Designing a nanobody against a DUF3263 domain-containing protein

The site on this target, a DUF3263 domain-containing protein from Microbacteriaceae, poses a problem of mixed chemistry. Its mostly helical surface sets aliphatic and aromatic side chains among acids and arginines, so a binder has to cover nonpolar surface without cutting charged groups off from both water and a partner. Every structure and binding effect described here comes from computation, and none has been measured.

Target sequence: MTDLLSDREREILEFEARRPGHSSAKEEAIRGELQLTPARYYQLLDRVIDTKQALAADPMLVRRLRRIRDDAAARRAGRTALSAG

Starting nanobody: QLQLQESGPGLVKPSETLSLTCTVSGGSVSSGGYLWGWIRQPPGKGLEWIGHIDHSEITEYEPSLENRVTISVDTSKNQFSLKLSSVTAADTAVYYCAREHIIYGSIHRGQGTLVTVSS

Computed backbone of the complex, before any changes:
């Protein structure tokens, strides 16, 4: 069972690997290199990292991004109540 | 540069509706990579998340407030708003609007505005 990432999905994942974090410089690079708005890029990235195909392609990056996202959600929940992350 | 500015009445009577607006500059409320939200800090207490709205106008609210809260967006004015109904003294707090990154969770919040619920 080997499902491959689409070209767009692979491109996004590879771009994130080269440019971790978020900055104005990254926003400019997203527009120039991927022809995406930063908002669209992150919307797509958020969906891509939840796929089995992305986890298989780059397990370290995907697990790291999932952890970062889960930590952010837990901080949000911790401002009001304890919740499962 | 992104700026968030809260506006609205600082005094609200018990049982009435608290209504605040956040005006966004240096960014767009219709952007898909962010959550637009409200948090508050009651006197002497920690920050409390109220809820947020995304670019598709899908909302998520703190469960204990869910039946009293509405967050909405006005893309033509680049604003989002909070309505909290049936307020009591427990709703007295400094209210902040905020933008949160959907992946990295970084928060940019406004200066905050004190809302007092009092007769």
């Amino acid at each position: 069972m080997t499902d491959l990432l689409s070209d767009r999905e692979r491109e996004i994942l590879e771009f994130e690997a080269r440019r971790p974090g978020h900055s104005s410089a990254k926003e400019e690079a997203i527009r120039g290199e991927l022809q995406l708005t930063p908002a669209r890029y992150y919307q797509l990235l958020d969906r891509v990292i939840d796929t089995k195909q992305a986890l298989a392609a780059d397990p370290m990056l995907v697990r790291r991004l999932r952890r970062i996202r889960d930590d952010a959600a837990a901080r949000r929940a911790g401002r009001t109540a304890l919740s499962a992350g | 540069q992104l700026q968030l500015q809260e506006s609205g009445p600082g005094l609200v009577k018990p049982s009435e509706t608290l209504s605040l607006t956040c005006t966004v500059s240096g960014g767009s409320v219709s952007s898909g990579g962010y959550l637009w939200g409200w948090i508050r800090q009651p006197p002497g207490k920690g920050l409390e998340w109220i809820g947020h709205i995304d670019h598709s106008e899908i909302t998520e609210y703190e469960p204990s407030l869910e039946n009293r809260v509405t967050i909405s967006v006005d893309t033509s004015k680049n604003q989002f708003s909070l309505k909290l109904s049936s307020v009591t003294a427990a709703d007295t707090a400094v209210y902040y609007c905020a933008r949160e990154h959907i992946i990295y969770g970084s928060i940019h919040r406004g200066q905050g505005t004190l809302v007092t619920v009092s007769s």

Each mutant is built on the best design so far, called the reference, and is compared with it. The starting nanobody is the first reference, and all substitutions are in the binder.

G32D, in CDR1, leaves the binder's predicted hold on the target about as it was. The glycine only grazes target A39 and Q43, whereas the aspartate lies against Q43 and hydrogen bonds to it. The binder also shifts: its L35 replaces its W49 and H52 against target R76, W49 moves to target R79, and framework P63 reaches target T80. These gains and losses may cancel, and the reference is unchanged.

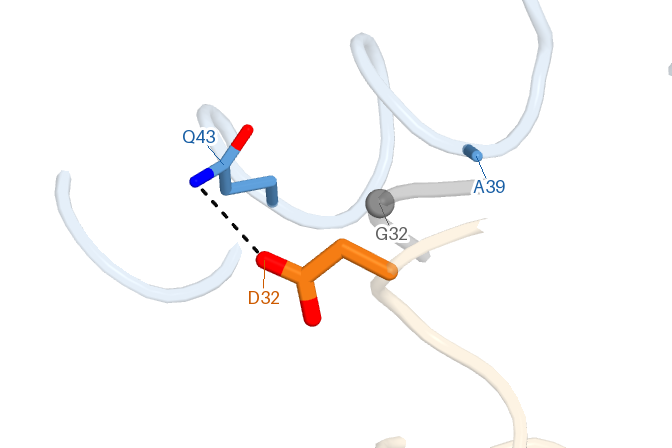
G32D beside target A39 and Q43, with the old side chain in gray, the new one in orange and target residues in blue. In every panel, a dashed line is a polar contact in that particular model; some don't hold up in repeat predictions, and the text doesn't count them.

The computed verdict on H55V in CDR2 with G105D in CDR3 is that the pair is inconsequential. Valine gives up the histidine's hydrogen bond to target Q43. The aspartate rests on target A72 and forms a salt bridge with target R75, both of which the glycine hardly reaches. One polar interaction may be paying for the other, and neither substitution is kept.

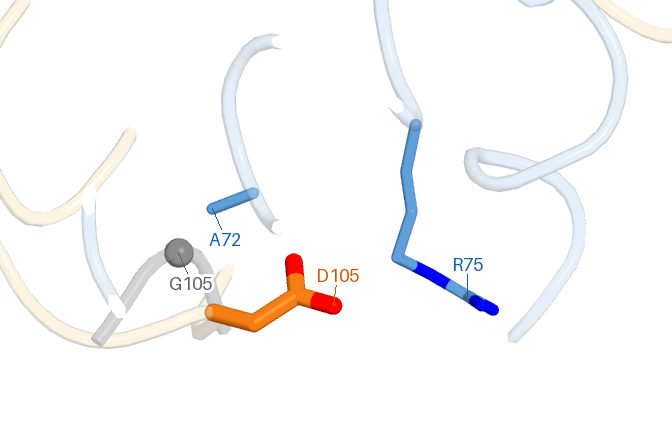
G105D with target A72 and R75.

The CDR1 mutant G33R is predicted to bind far less tightly than the reference. The glycine sits just within reach of target A39 and Y42, and with arginine there the binder cannot be placed reliably. A plausible reading is that the loop lacks room for a long side chain, or needs the backbone freedom of glycine. G33 stays.

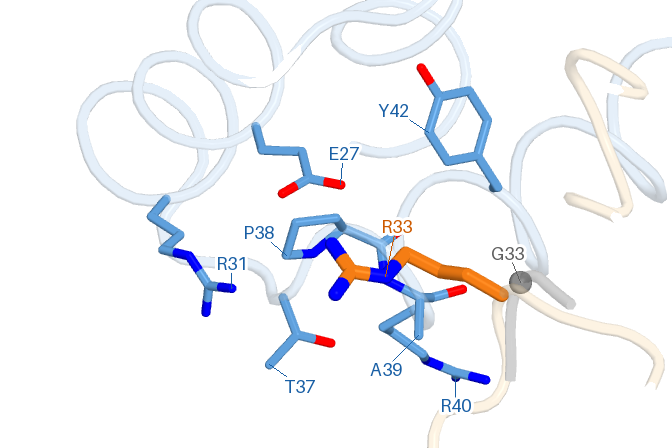
G33R laid onto the reference pose, near target E27, R31, A39 and Y42.

For Y104L, in CDR3, the takeaway is that modelled binding deteriorates sharply. The tyrosine hydrogen bonds to target E16 and to the backbone of target G21, while nestling among target G21, H22, Y42, L65 and I68. Leucine has neither the hydroxyl nor the broad ring, which probably explains why no dependable complex emerges. The tyrosine is retained.

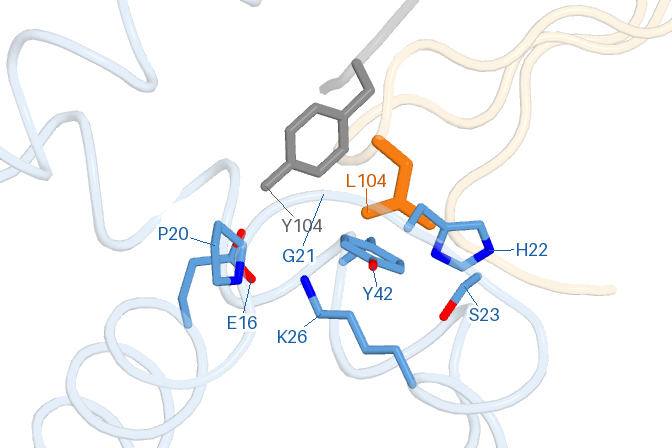
Y104L laid onto the reference pose, near target E16, G21, H22 and Y42.

G105N leaves the expected grip on the target essentially unchanged. Like glycine, asparagine at this CDR3 position only brushes target A72 and R75. Elsewhere, binder Y34 gains contact with target A39 and binder I103 with target L45, while binder I102 leaves target Y42. The position appears to have room for an amide but little use for it, and the substitution is dropped.

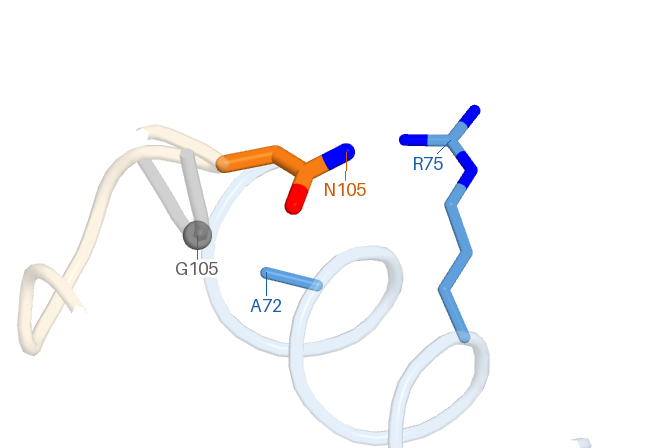
G105N with target A72 and R75.

H101F, in CDR3, is predicted to be detrimental. Both rings lie against target H22 and Y42, so the immediate contacts do not explain the loss. Other contacts are traded: binder L35, for example, meets target R76 as binder H52 leaves it. The somewhat larger phenyl ring may fit less comfortably, and the reference keeps its histidine.

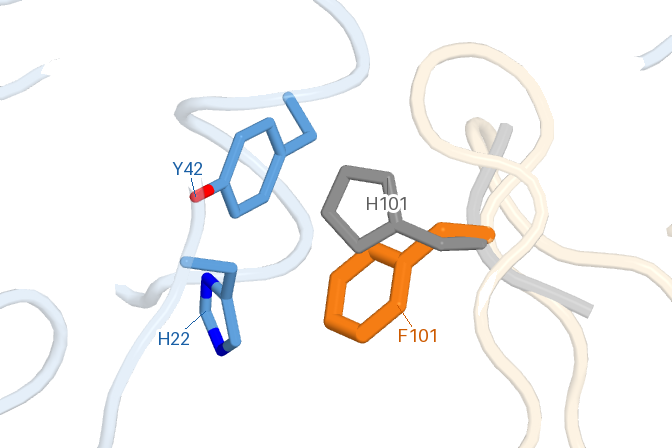
H101F with target H22 and Y42.

The mutant combining G32D in CDR1 with I102V in CDR3 is computed to bind more tightly than the reference. The aspartate again hydrogen bonds to target Q43, and the binder again shifts to put its L35, W49 and P63 against target R76, R79 and T80, respectively. Isoleucine at binder position 102 leans on target Y42 and D46, whereas the valine uses its backbone to hydrogen bond to target R76.

Since G32D alone makes little difference, I102V is what tips the balance, perhaps because a shorter side chain lets the loop settle. Whether it would help without the aspartate is untested. Both substitutions pass into the new reference.

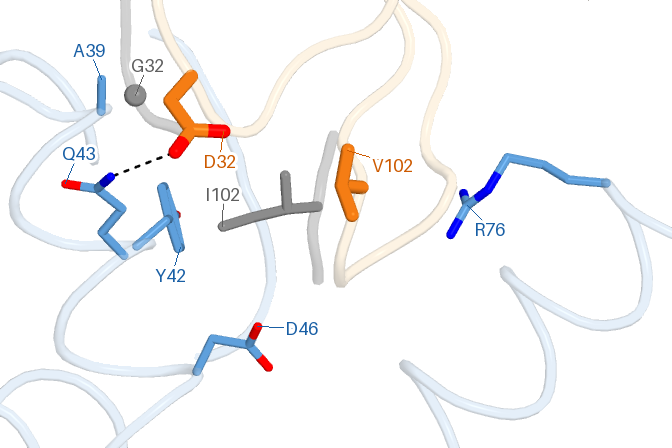
I102V and G32D with target A39, Y42, Q43, D46 and R76.

With Y104W, predicted binding deteriorates. The indole finds nonpolar company in target Y42, L45, L65 and I68, but gives up the tyrosine's hydrogen bonds to target E16 and G21 and its contact with target H22. Binder L35 also comes away from target R76. A larger hydrophobic ring seems a poor exchange for those polar links, so Y104 remains.

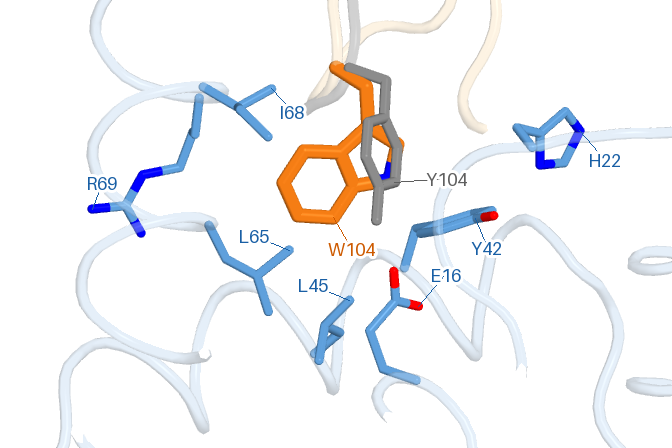
Y104W among target E16, H22, Y42, L45, L65 and I68.

H101Y with G105E, both in CDR3, leaves the modelled hold much looser. In the reference, the histidine sits against target H22 and Y42, and the glycine skims target A72, R75 and R76. The mutant has no trustworthy pose from which to read new contacts. A bulkier ring at binder position 101 is a reasonable suspect given H101F, but the glutamate could also contribute. Neither is carried forward.

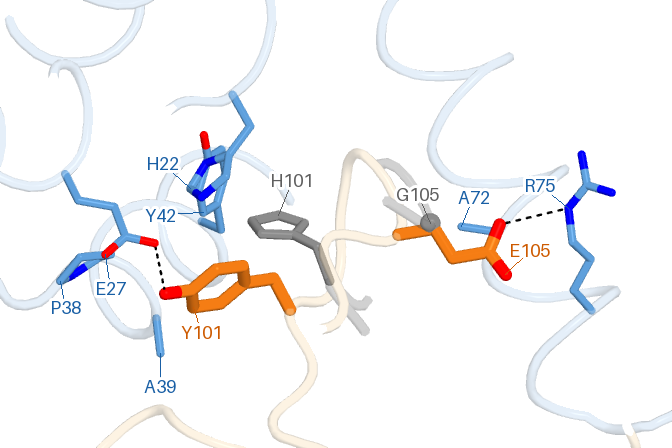
H101Y and G105E with target H22, Y42, A72 and R75.

The predicted verdict on S31R, in CDR1, is strongly detrimental. Serine makes only glancing contact with target A39, and arginine lies more fully against it, so the contacts do not account for the result. Confining a flexible, charged side chain may cost more than an alanine surface can repay. The serine is kept.

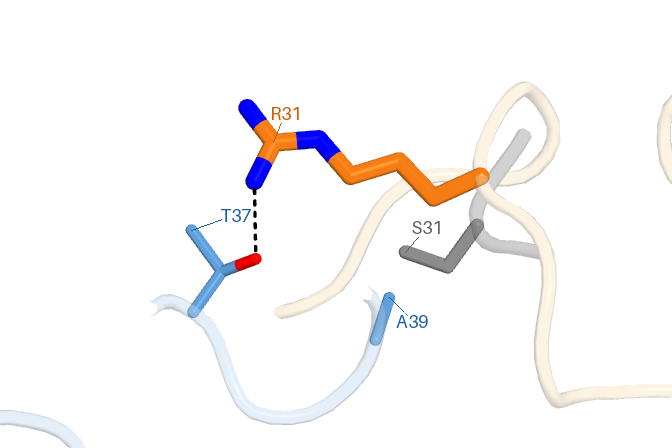
S31R with target T37 and A39.

The mutant carrying Y34H in CDR1 and Y104F in CDR3 is expected to bind far more weakly than the reference. Binder Y34 lightly touches target H22, E27, P38 and Y42, and histidine retains only the touch on E27. Phenylalanine cannot make the hydroxyl's hydrogen bonds, and in a shifted pose it lies among target Y42, L45, I49 and R69, away from target E16 and G21. Binder H101 loses target H22 as well. This suggests that the hydroxyl helps position the loop, although the effects of the two substitutions cannot be separated. Both are discarded.

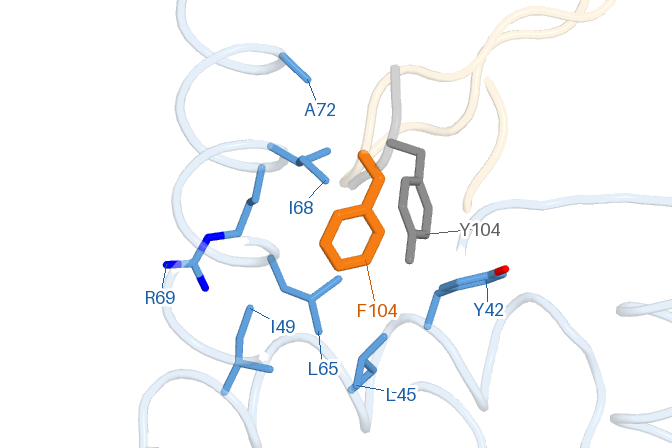
Y104F among target Y42, L45, I49 and R69.

For L35D in CDR1 with Y104D in CDR3, the upshot is that computed binding falls steeply. The pair removes the leucine that rests on target R76 and the tyrosine that spans target E16, Y42 and I68, and no reliable pose results. An aspartate at binder position 104 would plausibly be repelled by target E16 and poorly solvated beside the nonpolar residues, though L35D may share the blame. The reference stands.

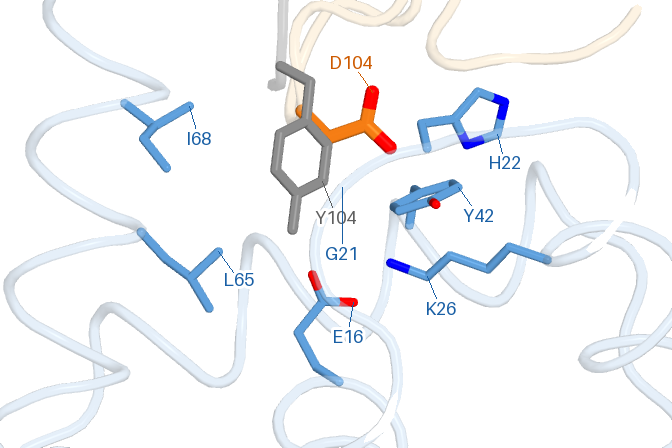
Y104D laid onto the reference pose, near target E16, G21, H22, Y42 and I68.

L35W with Y104L, at the same two positions, leaves the predicted hold far looser. The binder adopts a different pose altogether. Its position 35 moves from target R76 to target R67, and the leucine at 104 merely grazes target P20 and R64, with none of the tyrosine's interactions. Y104L is already very damaging alone in the starting design, so this says little about tryptophan at 35. Neither substitution is adopted.

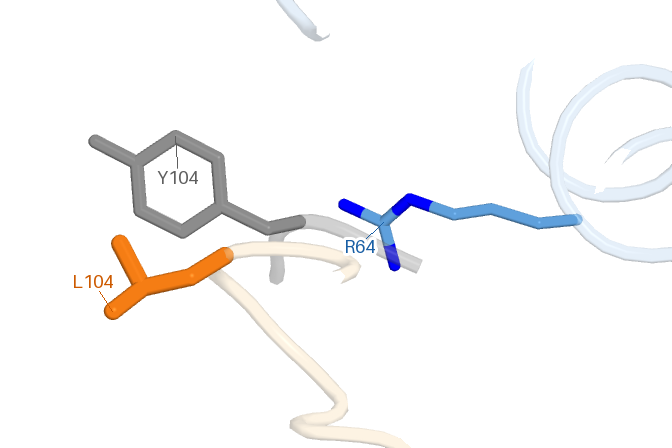
Y104L near target R64, with the reference binder laid onto the mutant's pose.

H101V, in CDR3, is computed to be highly beneficial. Valine keeps the histidine's partners, target H22 and Y42, and the gains appear further along the loop: binder I103 meets target L45, binder Y104 draws against target E16, and binder S106 reaches target H22. Binder D32 eases off target Q43. A compact, beta-branched side chain may let CDR3 seat more closely, which would also fit the poor showing of the mutants with larger rings here. This mutant becomes the reference.

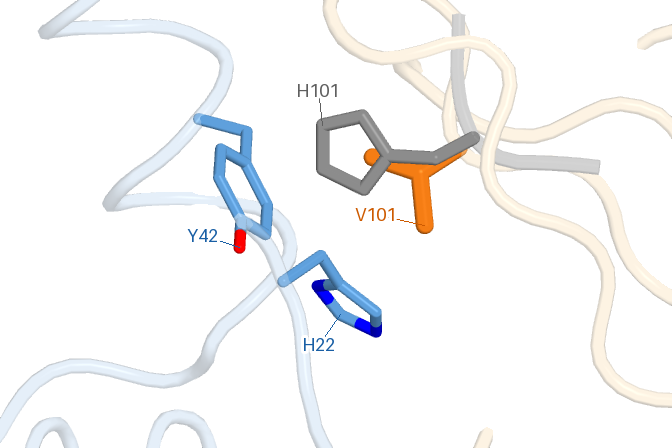
H101V with target H22 and Y42.

The takeaway for E100D, in CDR3, is that predicted binding deteriorates severely. The glutamate lies along target R76 and forms salt bridges with it and with target R79, while the aspartate mutant cannot be positioned with any certainty. The charge is the same but the side chain is one methylene shorter, so reach is probably what matters. E100 stays.

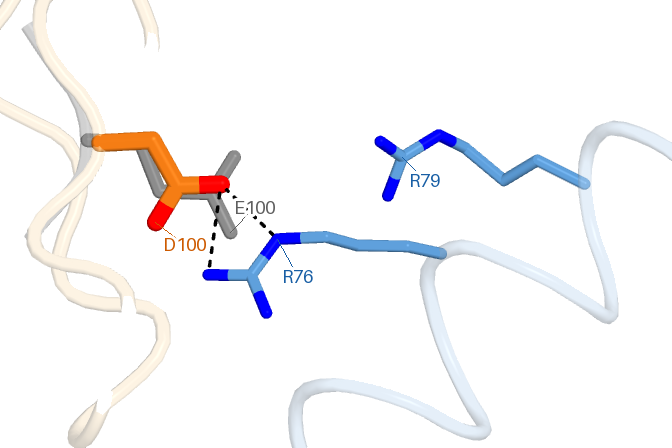
E100D with target R76 and R79.

L35I in CDR1 with I103W in CDR3 loosens the modelled grip. Binder position 35 is peripheral either way, with leucine now only brushing target R76 and isoleucine brushing target R76 and R79. Tryptophan at 103 keeps the isoleucine's contacts with target Y42, L45 and R69, adds target I49 and L65, and loses target D46. Binder V102 gains packing against target R76 and binder Y104 a backbone hydrogen bond to target R75, but binder S106 leaves target H22. The indole may win its extra contacts by displacing the loop, though neither substitution is tested alone. The pair is set aside.

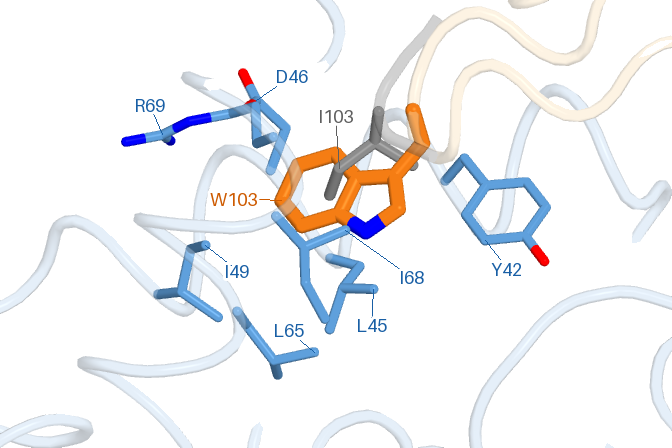
I103W among target Y42, L45, D46, I49, L65 and R69.

The CDR3 mutant I103L is predicted to bind more tightly than the reference. Isoleucine contacts target Y42, L45, D46 and R69, and leucine keeps only L45 and D46, so added contact is not the explanation. Moving the branch one carbon away from the backbone may give a more relaxed fit at the same size. The substitution is kept.

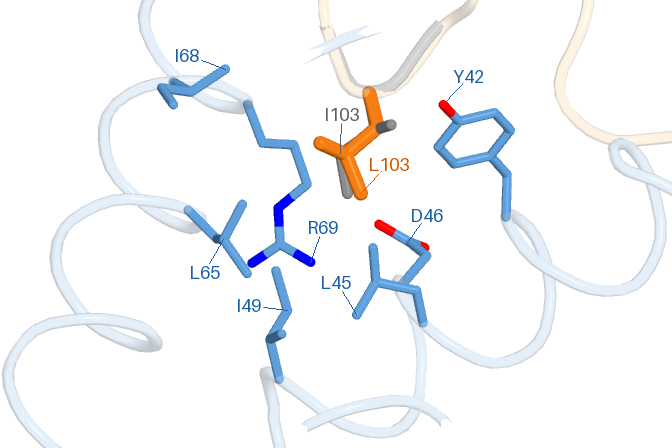
I103L among target Y42, L45, D46 and R69.

The best design overall carries G32D, H101V, I102V and I103L. It is predicted to bind far better than the starting nanobody, and its interface is modelled with confidence.

Final sequence: QLQLQESGPGLVKPSETLSLTCTVSGGSVSSDGYLWGWIRQPPGKGLEWIGHIDHSEITEYEPSLENRVTISVDTSKNQFSLKLSSVTAADTAVYYCAREVVLYGSIHRGQGTLVTVSS

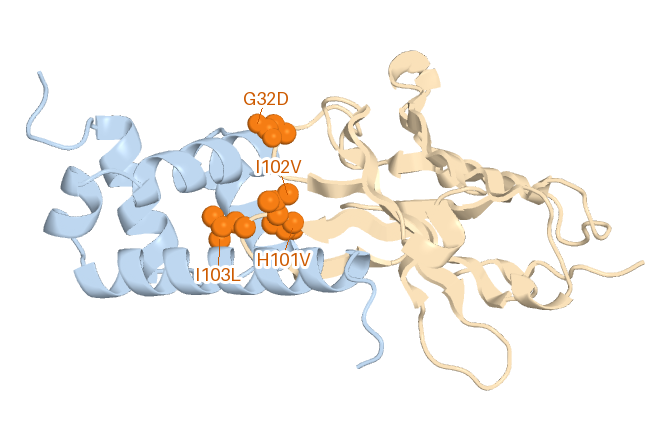
The whole final complex, with the target in pale blue, the binder in pale orange and the side chains that differ from the start as orange spheres.

The predictions favor a binder whose CDR3 carries the interface. At binder position 104 they favor tyrosine, which hydrogen bonds to target E16 and G21 while covering target H22, Y42 and I68. At 100 they favor glutamate, long enough to bridge target R76 and R79. Between these, modest aliphatic side chains do best: V101 against target H22 and Y42, V102 with its backbone bonded to target R76, and L103 against target L45 and D46.

Around this core, binder R99 pairs with target E27 and hydrogen bonds to target H22, binder S106 and Y34 rest on target H22 and A39, and framework W49 and P63 cover target R79, T80 and L82, although none of these is tested on its own. Binder D32 is neutral alone and has no notable contact in the final model, while position 105 accepts asparagine, or aspartate alongside H55V, without benefit.

The predictions argue against replacing binder Y104, shortening E100, enlarging the ring at 101 or putting arginine at 31 or 33, and less certainly against tryptophan at 103. On this surface, well-placed polar groups and a compact loop appear to count for more than added bulk.